Student: The target is a UspA domain-containing protein from a flowering plant: MESEPTRIMIAVNESSIKGYPHPSISSKRAFEWTLQKIVRSNTSAFKLLFLHVHVPDEDGFDDMDSIYASPEDFKNLERRDKARGLQLLEHFVKSCHEFGVSCGAWIKKGDPKEVICHEVKRIQPDLLVVGCRGLGPFQRVFVGTVSEFCVKHAECPVITIKRRPDEIPQDPVDD

The starting design is a 63-residue minibinder: MTLLEEMAQVAEEYQGNPELLASEDDDPEEVIPEQVRFIAKYIEDPALRARAEALLREYDRQQ

In silico complex, binder last:
Amino acid sequence: MESEPTRIMIAVNESSIKGYPHPSISSKRAFEWTLQKIVRSNTSAFKLLFLHVHVPDEDGFDDMDSIYASPEDFKNLERRDKARGLQLLEHFVKSCHEFGVSCGAWIKKGDPKEVICHEVKRIQPDLLVVGCRGLGPFQRVFVGTVSEFCVKHAECPVITIKRRPDEIPQDPVDD
Amino acid sequence: MTLLEEMAQVAEEYQGNPELLASEDDDPEEVIPEQVRFIAKYIEDPALRARAEALLREYDRQQ
């Protein structure tokens, strides 16, 4: 019998209000739900794989800055963006370590819905868990966009973790 | 043996929890130091952890 753990990929994002390295409420809920309902006390049976997809920071460069930027300037921005993403991921990784469940993490750059589905095909997890994005100026337009895309296109079972409006006591907007 | 090769050895000897995965398009010269920095606090073996920390200090000095 294979003794390999069940591999659960969880897509996580930063808080749109607090920014890096704070995780979004939906990311925390997706992670906590997975621990509480799937892993429970059977920690050796699972490995959690945290993916953060970094969307390029438009405020970090504008068009004029990129015209005059050196190759070293671009490398420095990439290093900063990676460090911020690793700090975000560490919130989940530390929790897994304390909980006793094996985990891994990594960062990709690009459009979240496309990158998540590509990484599912590459990594071949047994399950993908995603949360709903939080509320913002365009919340009705963007609510569930990543999760809806993943349900339709990801090449593995997908669980979406939705929140109720009355379950956010600390942040006024769920990211 | 180069500094990056020594750091890669630390990452291979670690083989623990948590793991920092490499992407297919990552630059190894950037990923290896990031992997060692990420795992250093989780290394239980004191000798390996001390080695990781020493390699990171030398890497940072060269930057």

Where do they meet?

Tutor: The structures and binding changes here are a computational model's predictions, not experimental observations. A short binder strand pairs with the target's strand at C103 and A105. The loop after it reaches target K108 and R122, while the binder's second helix lies against the target helix bearing K82, L86, E90, V93 and H97.

Student: Round 1 is E24->P, in the binder loop, where the glutamate rests against target R122. What happens?

Tutor: Predicted affinity increases, and this becomes the current lead. Proline keeps the R122 contact. Its ring restricts the backbone, so it may hold the loop in a shape that suits the target.

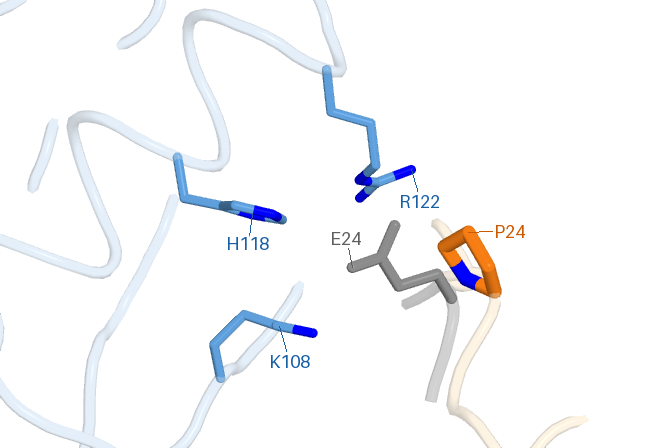
E24->P near target K108, H118 and R122, with the old side chain gray, the new one orange and target residues blue. Throughout, dashed lines are the polar contacts of just the one model drawn; only those that persist from model to model count as bonds in the text.

Student: Round 2 is N17->F. This loop asparagine touches target S102 and hydrogen-bonds to the backbone of C103.

Tutor: The calculation disfavors it, so N17 stays. Phenylalanine spreads over target H97, G100, V101 and S102, and its backbone bonds to H97, but the C103 bond disappears, as does binder P18's contact with C103. Broader contact apparently cannot replace a well-placed polar bond.

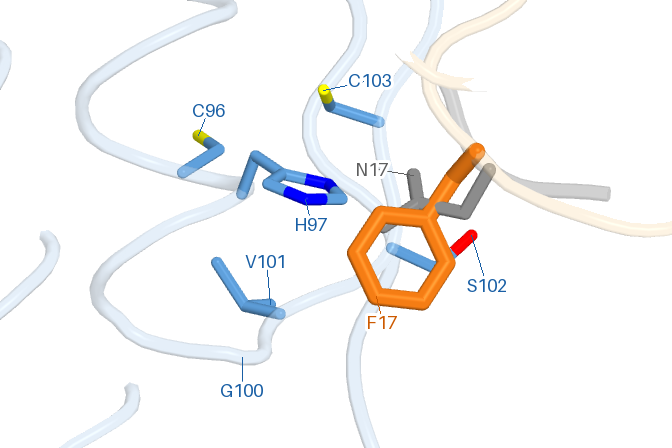
N17->F beside target H97, G100, V101, S102 and C103.

Student: Round 3 combines E19->D and L21->F. Binder E19 forms a salt bridge with target K47 and pairs its backbone with C103 and A105. Binder L21, just past the strand, bonds to A105's backbone and touches A105 and W106.

Tutor: The modelled interaction gets much weaker, and neither swap is kept. The binder has no reliable placement. A shorter acid or a bulky ring might disturb the strand pairing, but this round cannot separate them.

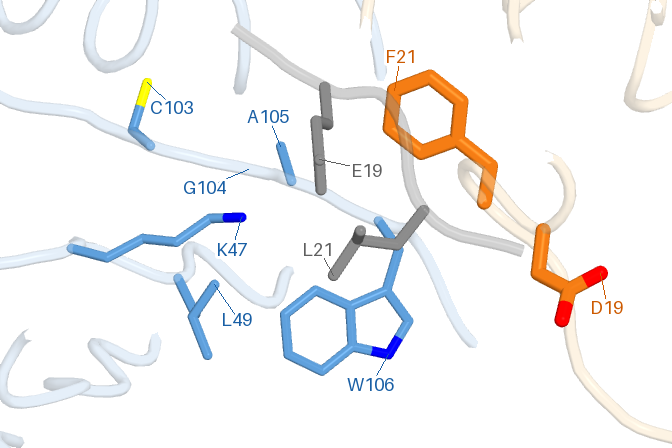
E19->D and L21->F laid onto the earlier design's pose, near target K47, A105 and W106.

Student: Round 4 pairs E19->Y with E30->M. Binder E19 bridges to target K47, and E30, in the second helix, to target K75.

Tutor: Predicted affinity decreases sharply, so the current lead stands. The new contacts are uncertain. Both swaps remove an acid facing a lysine, and either loss could matter.

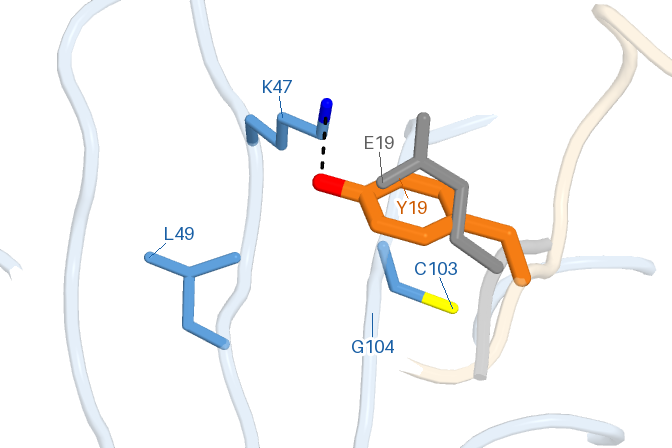
E19->Y beside target K47, L49, C103 and G104.

Student: Round 5 is E19->D with L21->V, changing the binder residues that meet target K47 and W106 and pair with its strand.

Tutor: The combination is predicted to be very harmful and is dropped. No dependable binding arrangement emerges. Valine may be too short to cover W106 as leucine does, though the aspartate again confounds the comparison.

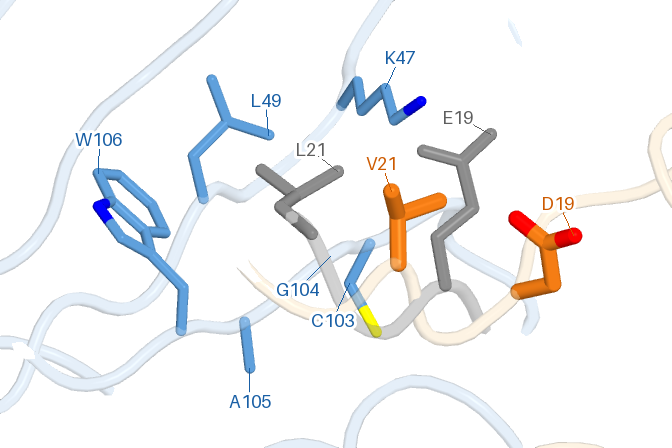
E19->D and L21->V overlaid on the earlier design's pose, by target K47, A105 and W106.

Student: What about round 6, D25->V? That loop aspartate forms a salt bridge with target K108.

Tutor: It is predicted to diminish binding greatly, so D25 remains. The model cannot settle where the variant sits. Valine has no charge to offer K108, and its branched shape may also suit the loop poorly.

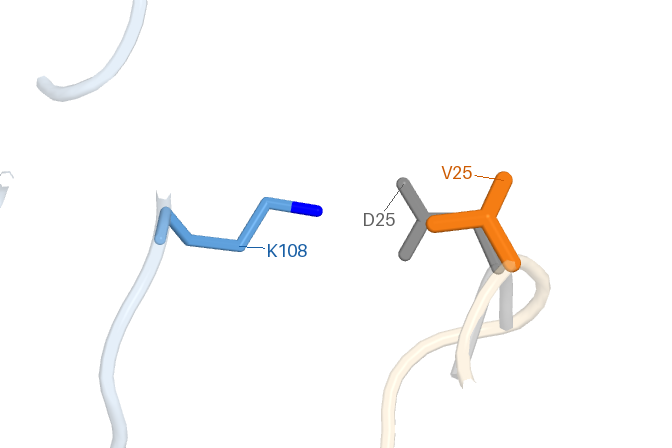
D25->V laid onto the earlier design's pose, next to target K108.

Student: Round 7 brings L20->V and Y42->E. Binder L20, in the strand, touches target L86. Binder Y42, in the second helix, hydrogen-bonds to target E90 and leans on H97.

Tutor: The calculation strongly disfavors the pair, and both are discarded. The complex is too uncertain to read. Glutamate could repel E90, and valine could fall short of L86, but neither effect is isolated.

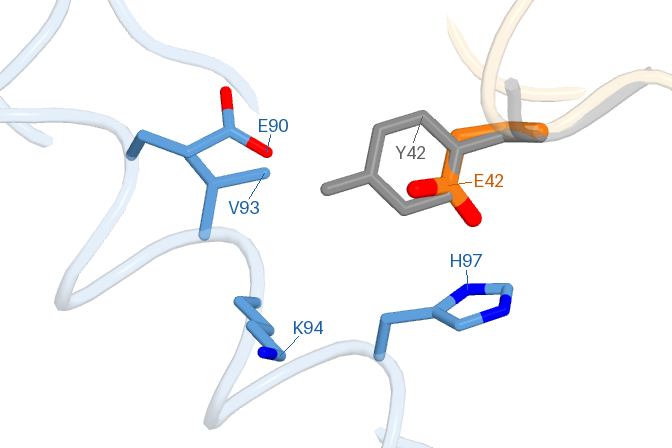
Y42->E overlaid on the earlier design's pose, facing target E90, V93, K94 and H97.

Student: Round 8 is P18->D. The proline begins the binder strand, against target V93 and C103.

Tutor: Predicted affinity drops steeply, leaving the current lead unchanged. There is no trustworthy pose, but a likely cost is pulling a charged group away from water and onto a nonpolar patch.

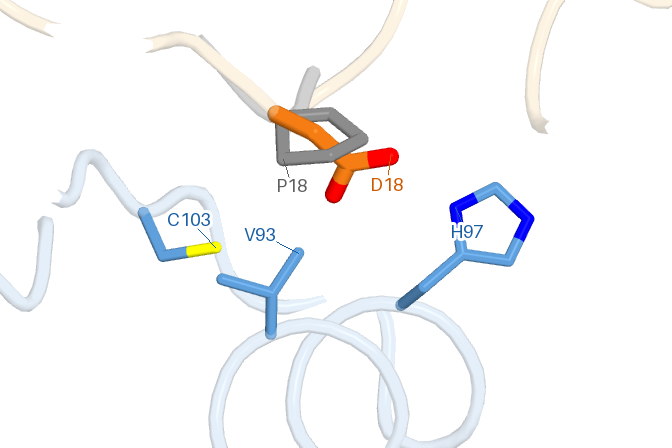
P18->D near target V93, H97 and C103.

Student: Round 9 is E30->L, replacing the helix glutamate that bridges to target K75.

Tutor: The modelled interaction gets weaker, so E30 stays. Leucine touches target K75 and E78, and other contacts shift. Binder D26 takes over the bridge to target K82 from binder E34, binder F38 replaces L20 against target L86, and binder P24 leaves target R122. The lost charge or this rearrangement could be responsible.

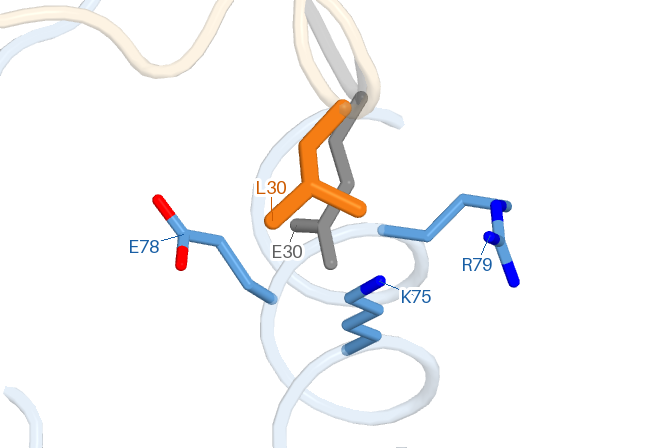
E30->L near target K75, E78 and R79, with the old binder laid onto the new pose.

Student: Round 10 combines L21->D and Y42->D. The leucine lies against target A105 and W106, and the tyrosine meets target E90 and H97.

Tutor: Together they are predicted to diminish binding severely, and neither carries forward. The binder cannot be placed with confidence. Both swaps trade broad packing surfaces for small acids, which probably fit poorly beside W106 and the acidic E90.

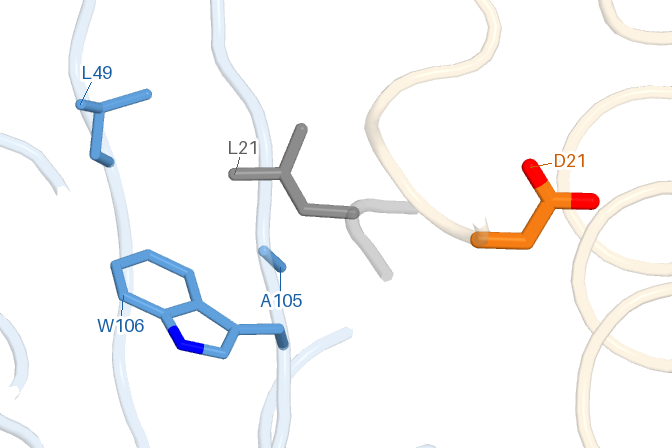
L21->D laid onto the earlier design's pose, by target L49, A105 and W106.

Student: Round 11 is P18->V with A40->L. The proline touches target V93 and C103, while the alanine, in the second helix, has no consistent target contact.

Tutor: Predicted affinity increases greatly, and both swaps join E24->P in the current lead. V18 touches target V93 and H97, while L40 still lacks a steady target partner. Binder N17 gains a hydrogen bond to H97 and now bonds to C103 backbone to backbone. Binder F38 reaches target L86, though binder S23 loses its bond to target K108. Valine suits strands and may improve the pairing, while leucine may support the binder's fold. Neither can take the credit alone.

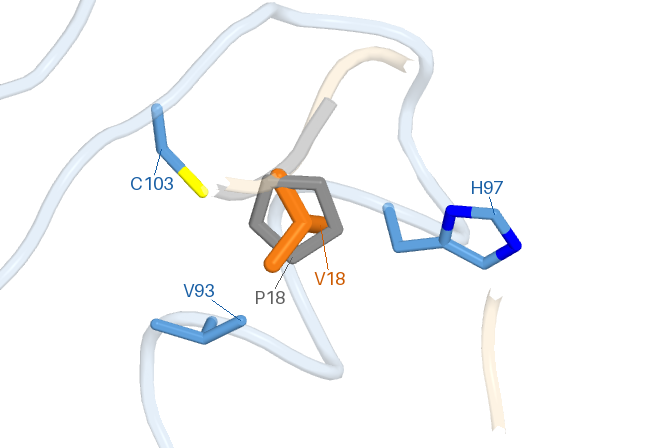
P18->V beside target V93, H97 and C103.

Student: Round 12 is E19->Y alone. The glutamate still bridges to target K47 and pairs with C103 and A105.

Tutor: This is strongly disfavored by the calculation, so E19 stays. Tyrosine preserves the backbone bonds but loses the salt bridge, suggesting that the charge matters in its own right.

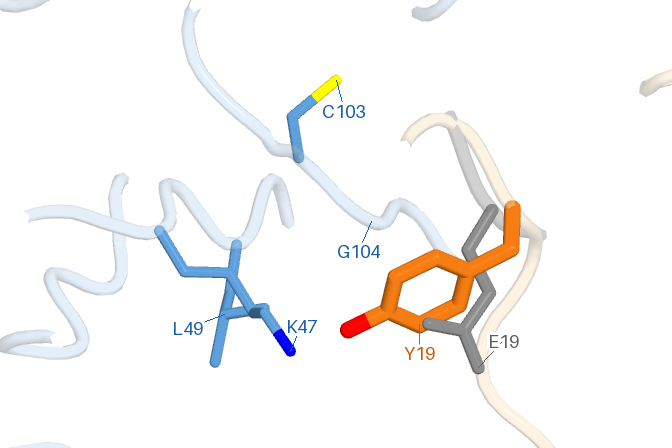
E19->Y near target K47, L49, C103 and G104.

Student: Round 13 is E30->F. In the current lead, that glutamate only grazes target R79.

Tutor: The swap is predicted to be harmless but no real help, and is not kept. Phenylalanine rests against R79, binder V18 gains contact with target C103, and binder Y42 loses contact with target V93. Position 30 seems peripheral here, with no salt bridge left to lose, which may explain the contrast with E30->L.

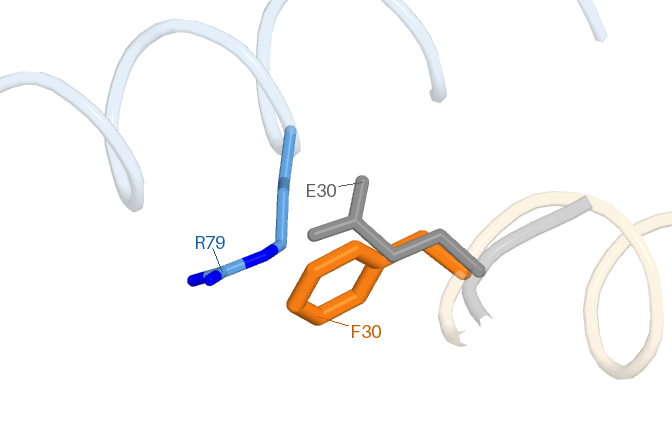
E30->F next to target R79.

Student: Round 14 is Y42->Q. The tyrosine hydrogen-bonds to target E90 and now touches V93, K94 and H97.

Tutor: The modelled interaction becomes far weaker, and Y42 is retained. No convincing complex emerges. Glutamine can also form hydrogen bonds, so the ring's reach and flat surface are probably what it lacks.

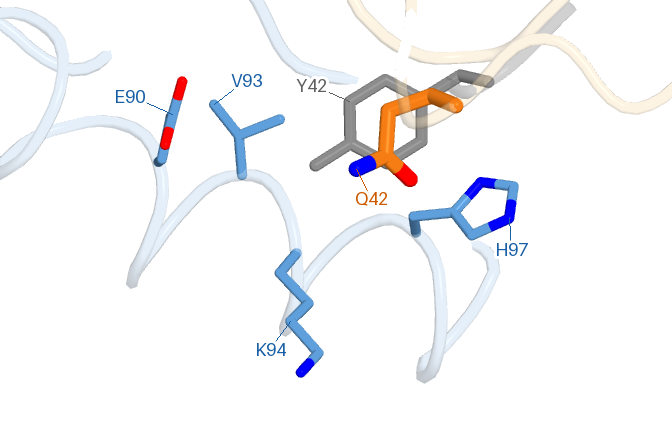
Y42->Q facing target E90, V93, K94 and H97.

Student: Round 15 is F38->I, a turn earlier on that binder helix, where the ring covers target L86 and V93.

Tutor: Predicted affinity decreases greatly, so F38 stays. The variant's position is unresolved. Isoleucine is hydrophobic too, but is shorter and branches near the backbone, so it may fail to span that patch.

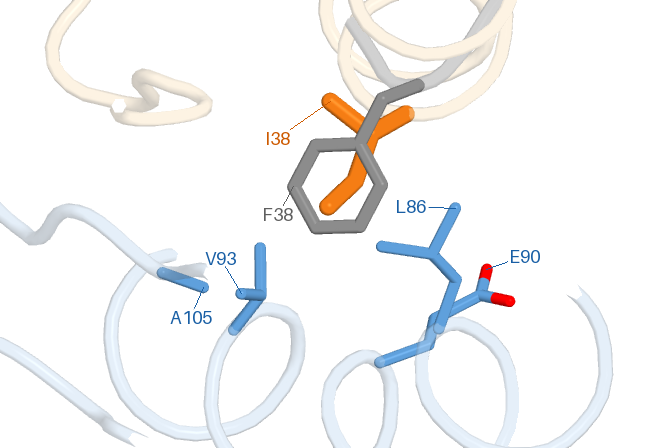
F38->I among target L86, E90, V93 and A105.

Student: Round 16 is E19->D by itself, at the strand position that bridges to target K47.

Tutor: Predicted affinity is essentially unchanged, and the current lead keeps E19. Aspartate maintains the salt bridge and backbone bonds, and binder V18 gains contact with target C103. Either acid seems to serve. That points to the L21 swaps as the likelier trouble in rounds 3 and 5, although those began from an earlier lead.

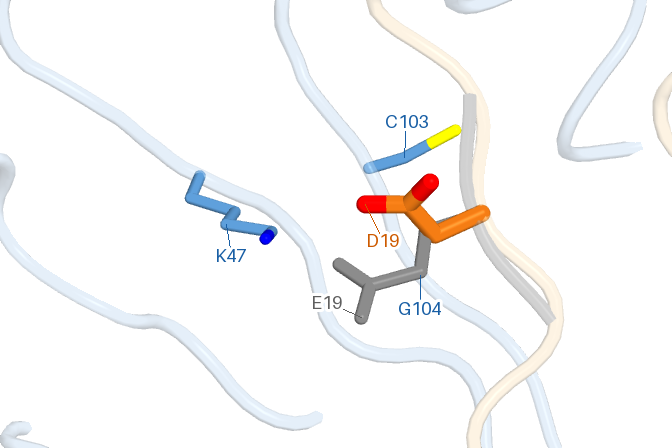
E19->D beside target K47, C103 and G104.

Student: Round 17 is P24->Q, replacing the loop proline that rests against target R122.

Tutor: It is predicted to be harmful, so P24 remains. Glutamine hardly brushes R122. Both glutamate and glutamine trail proline here, consistent with a benefit from a stiffer loop.

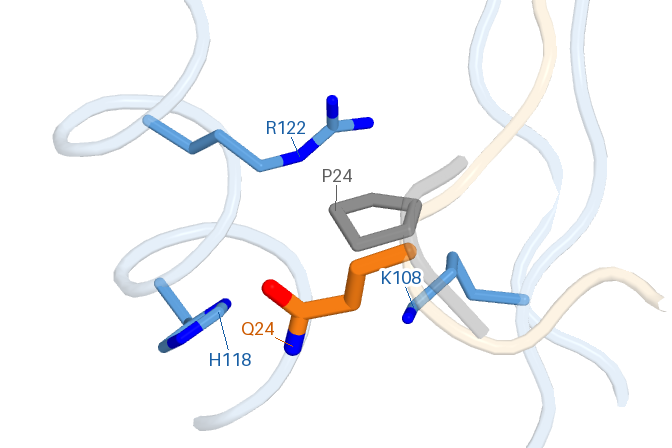
P24->Q near target K108, H118 and R122.

Student: Round 18 is V31->I, at a second-helix position with no lasting target contact.

Tutor: It is predicted to boost binding and enters the current lead. Isoleucine only skims target K82, so the contacts do not really explain the gain.

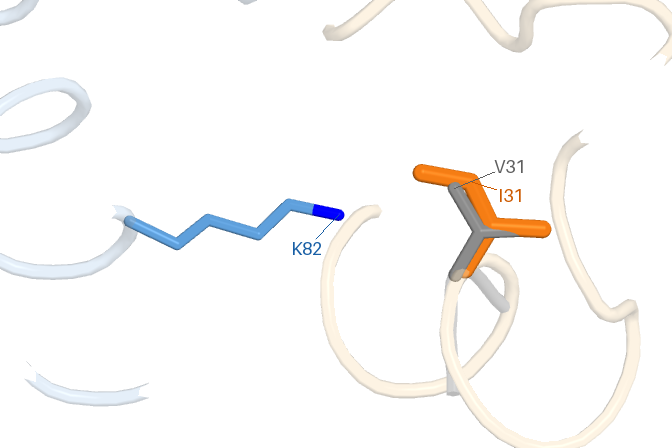
V31->I next to target K82.

Student: Which design ranks best overall?

Tutor: The one carrying P18->V, E24->P, V31->I and A40->L. Its predicted binding is far stronger than the start's, and its interface is modelled with confidence: MTLLEEMAQVAEEYQGNVELLASPDDDPEEIIPEQVRFILKYIEDPALRARAEALLREYDRQQ

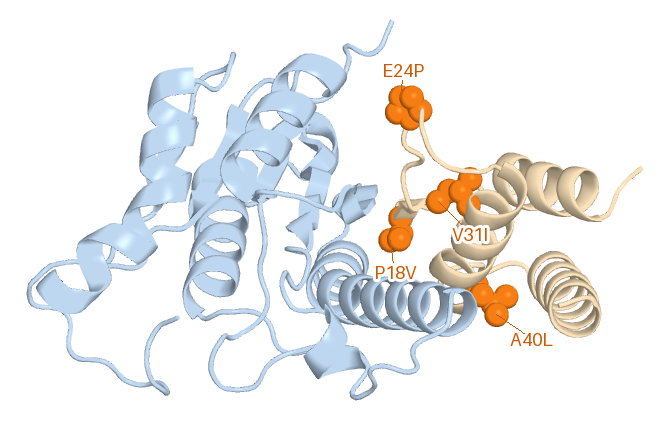
The whole final complex, with the target pale blue, the binder pale orange and side chains that differ from the start as orange spheres.

Student: So what does this target want from a binder?

Tutor: The predictions favor a short strand paired with target C103 and A105. Along it, they favor asparagine at binder position 17, a small nonpolar residue at 18 against target V93, either acid at 19 for target K47, and leucines at 20 and 21 against target L86 and W106. The evidence for those leucines, and for V18 and L40, comes from paired swaps.

In the binder loop, they favor proline at 24 beside target R122 and an acid at 25 for target K108. On the binder helix, they favor aromatics: F38 over target L86 and V93, and Y42 at target E90 and H97. Binder E34 and K41 add salt bridges to target K82 and E90, though neither is varied. Isoleucine is preferred to valine at 31, while tolerance at 30 may depend on the surrounding design.

The predictions argue against removing the charges at 19 and 25, putting acids on the nonpolar patches, placing a bulky ring at 17, or trading the aromatics at 38 and 42 for smaller side chains.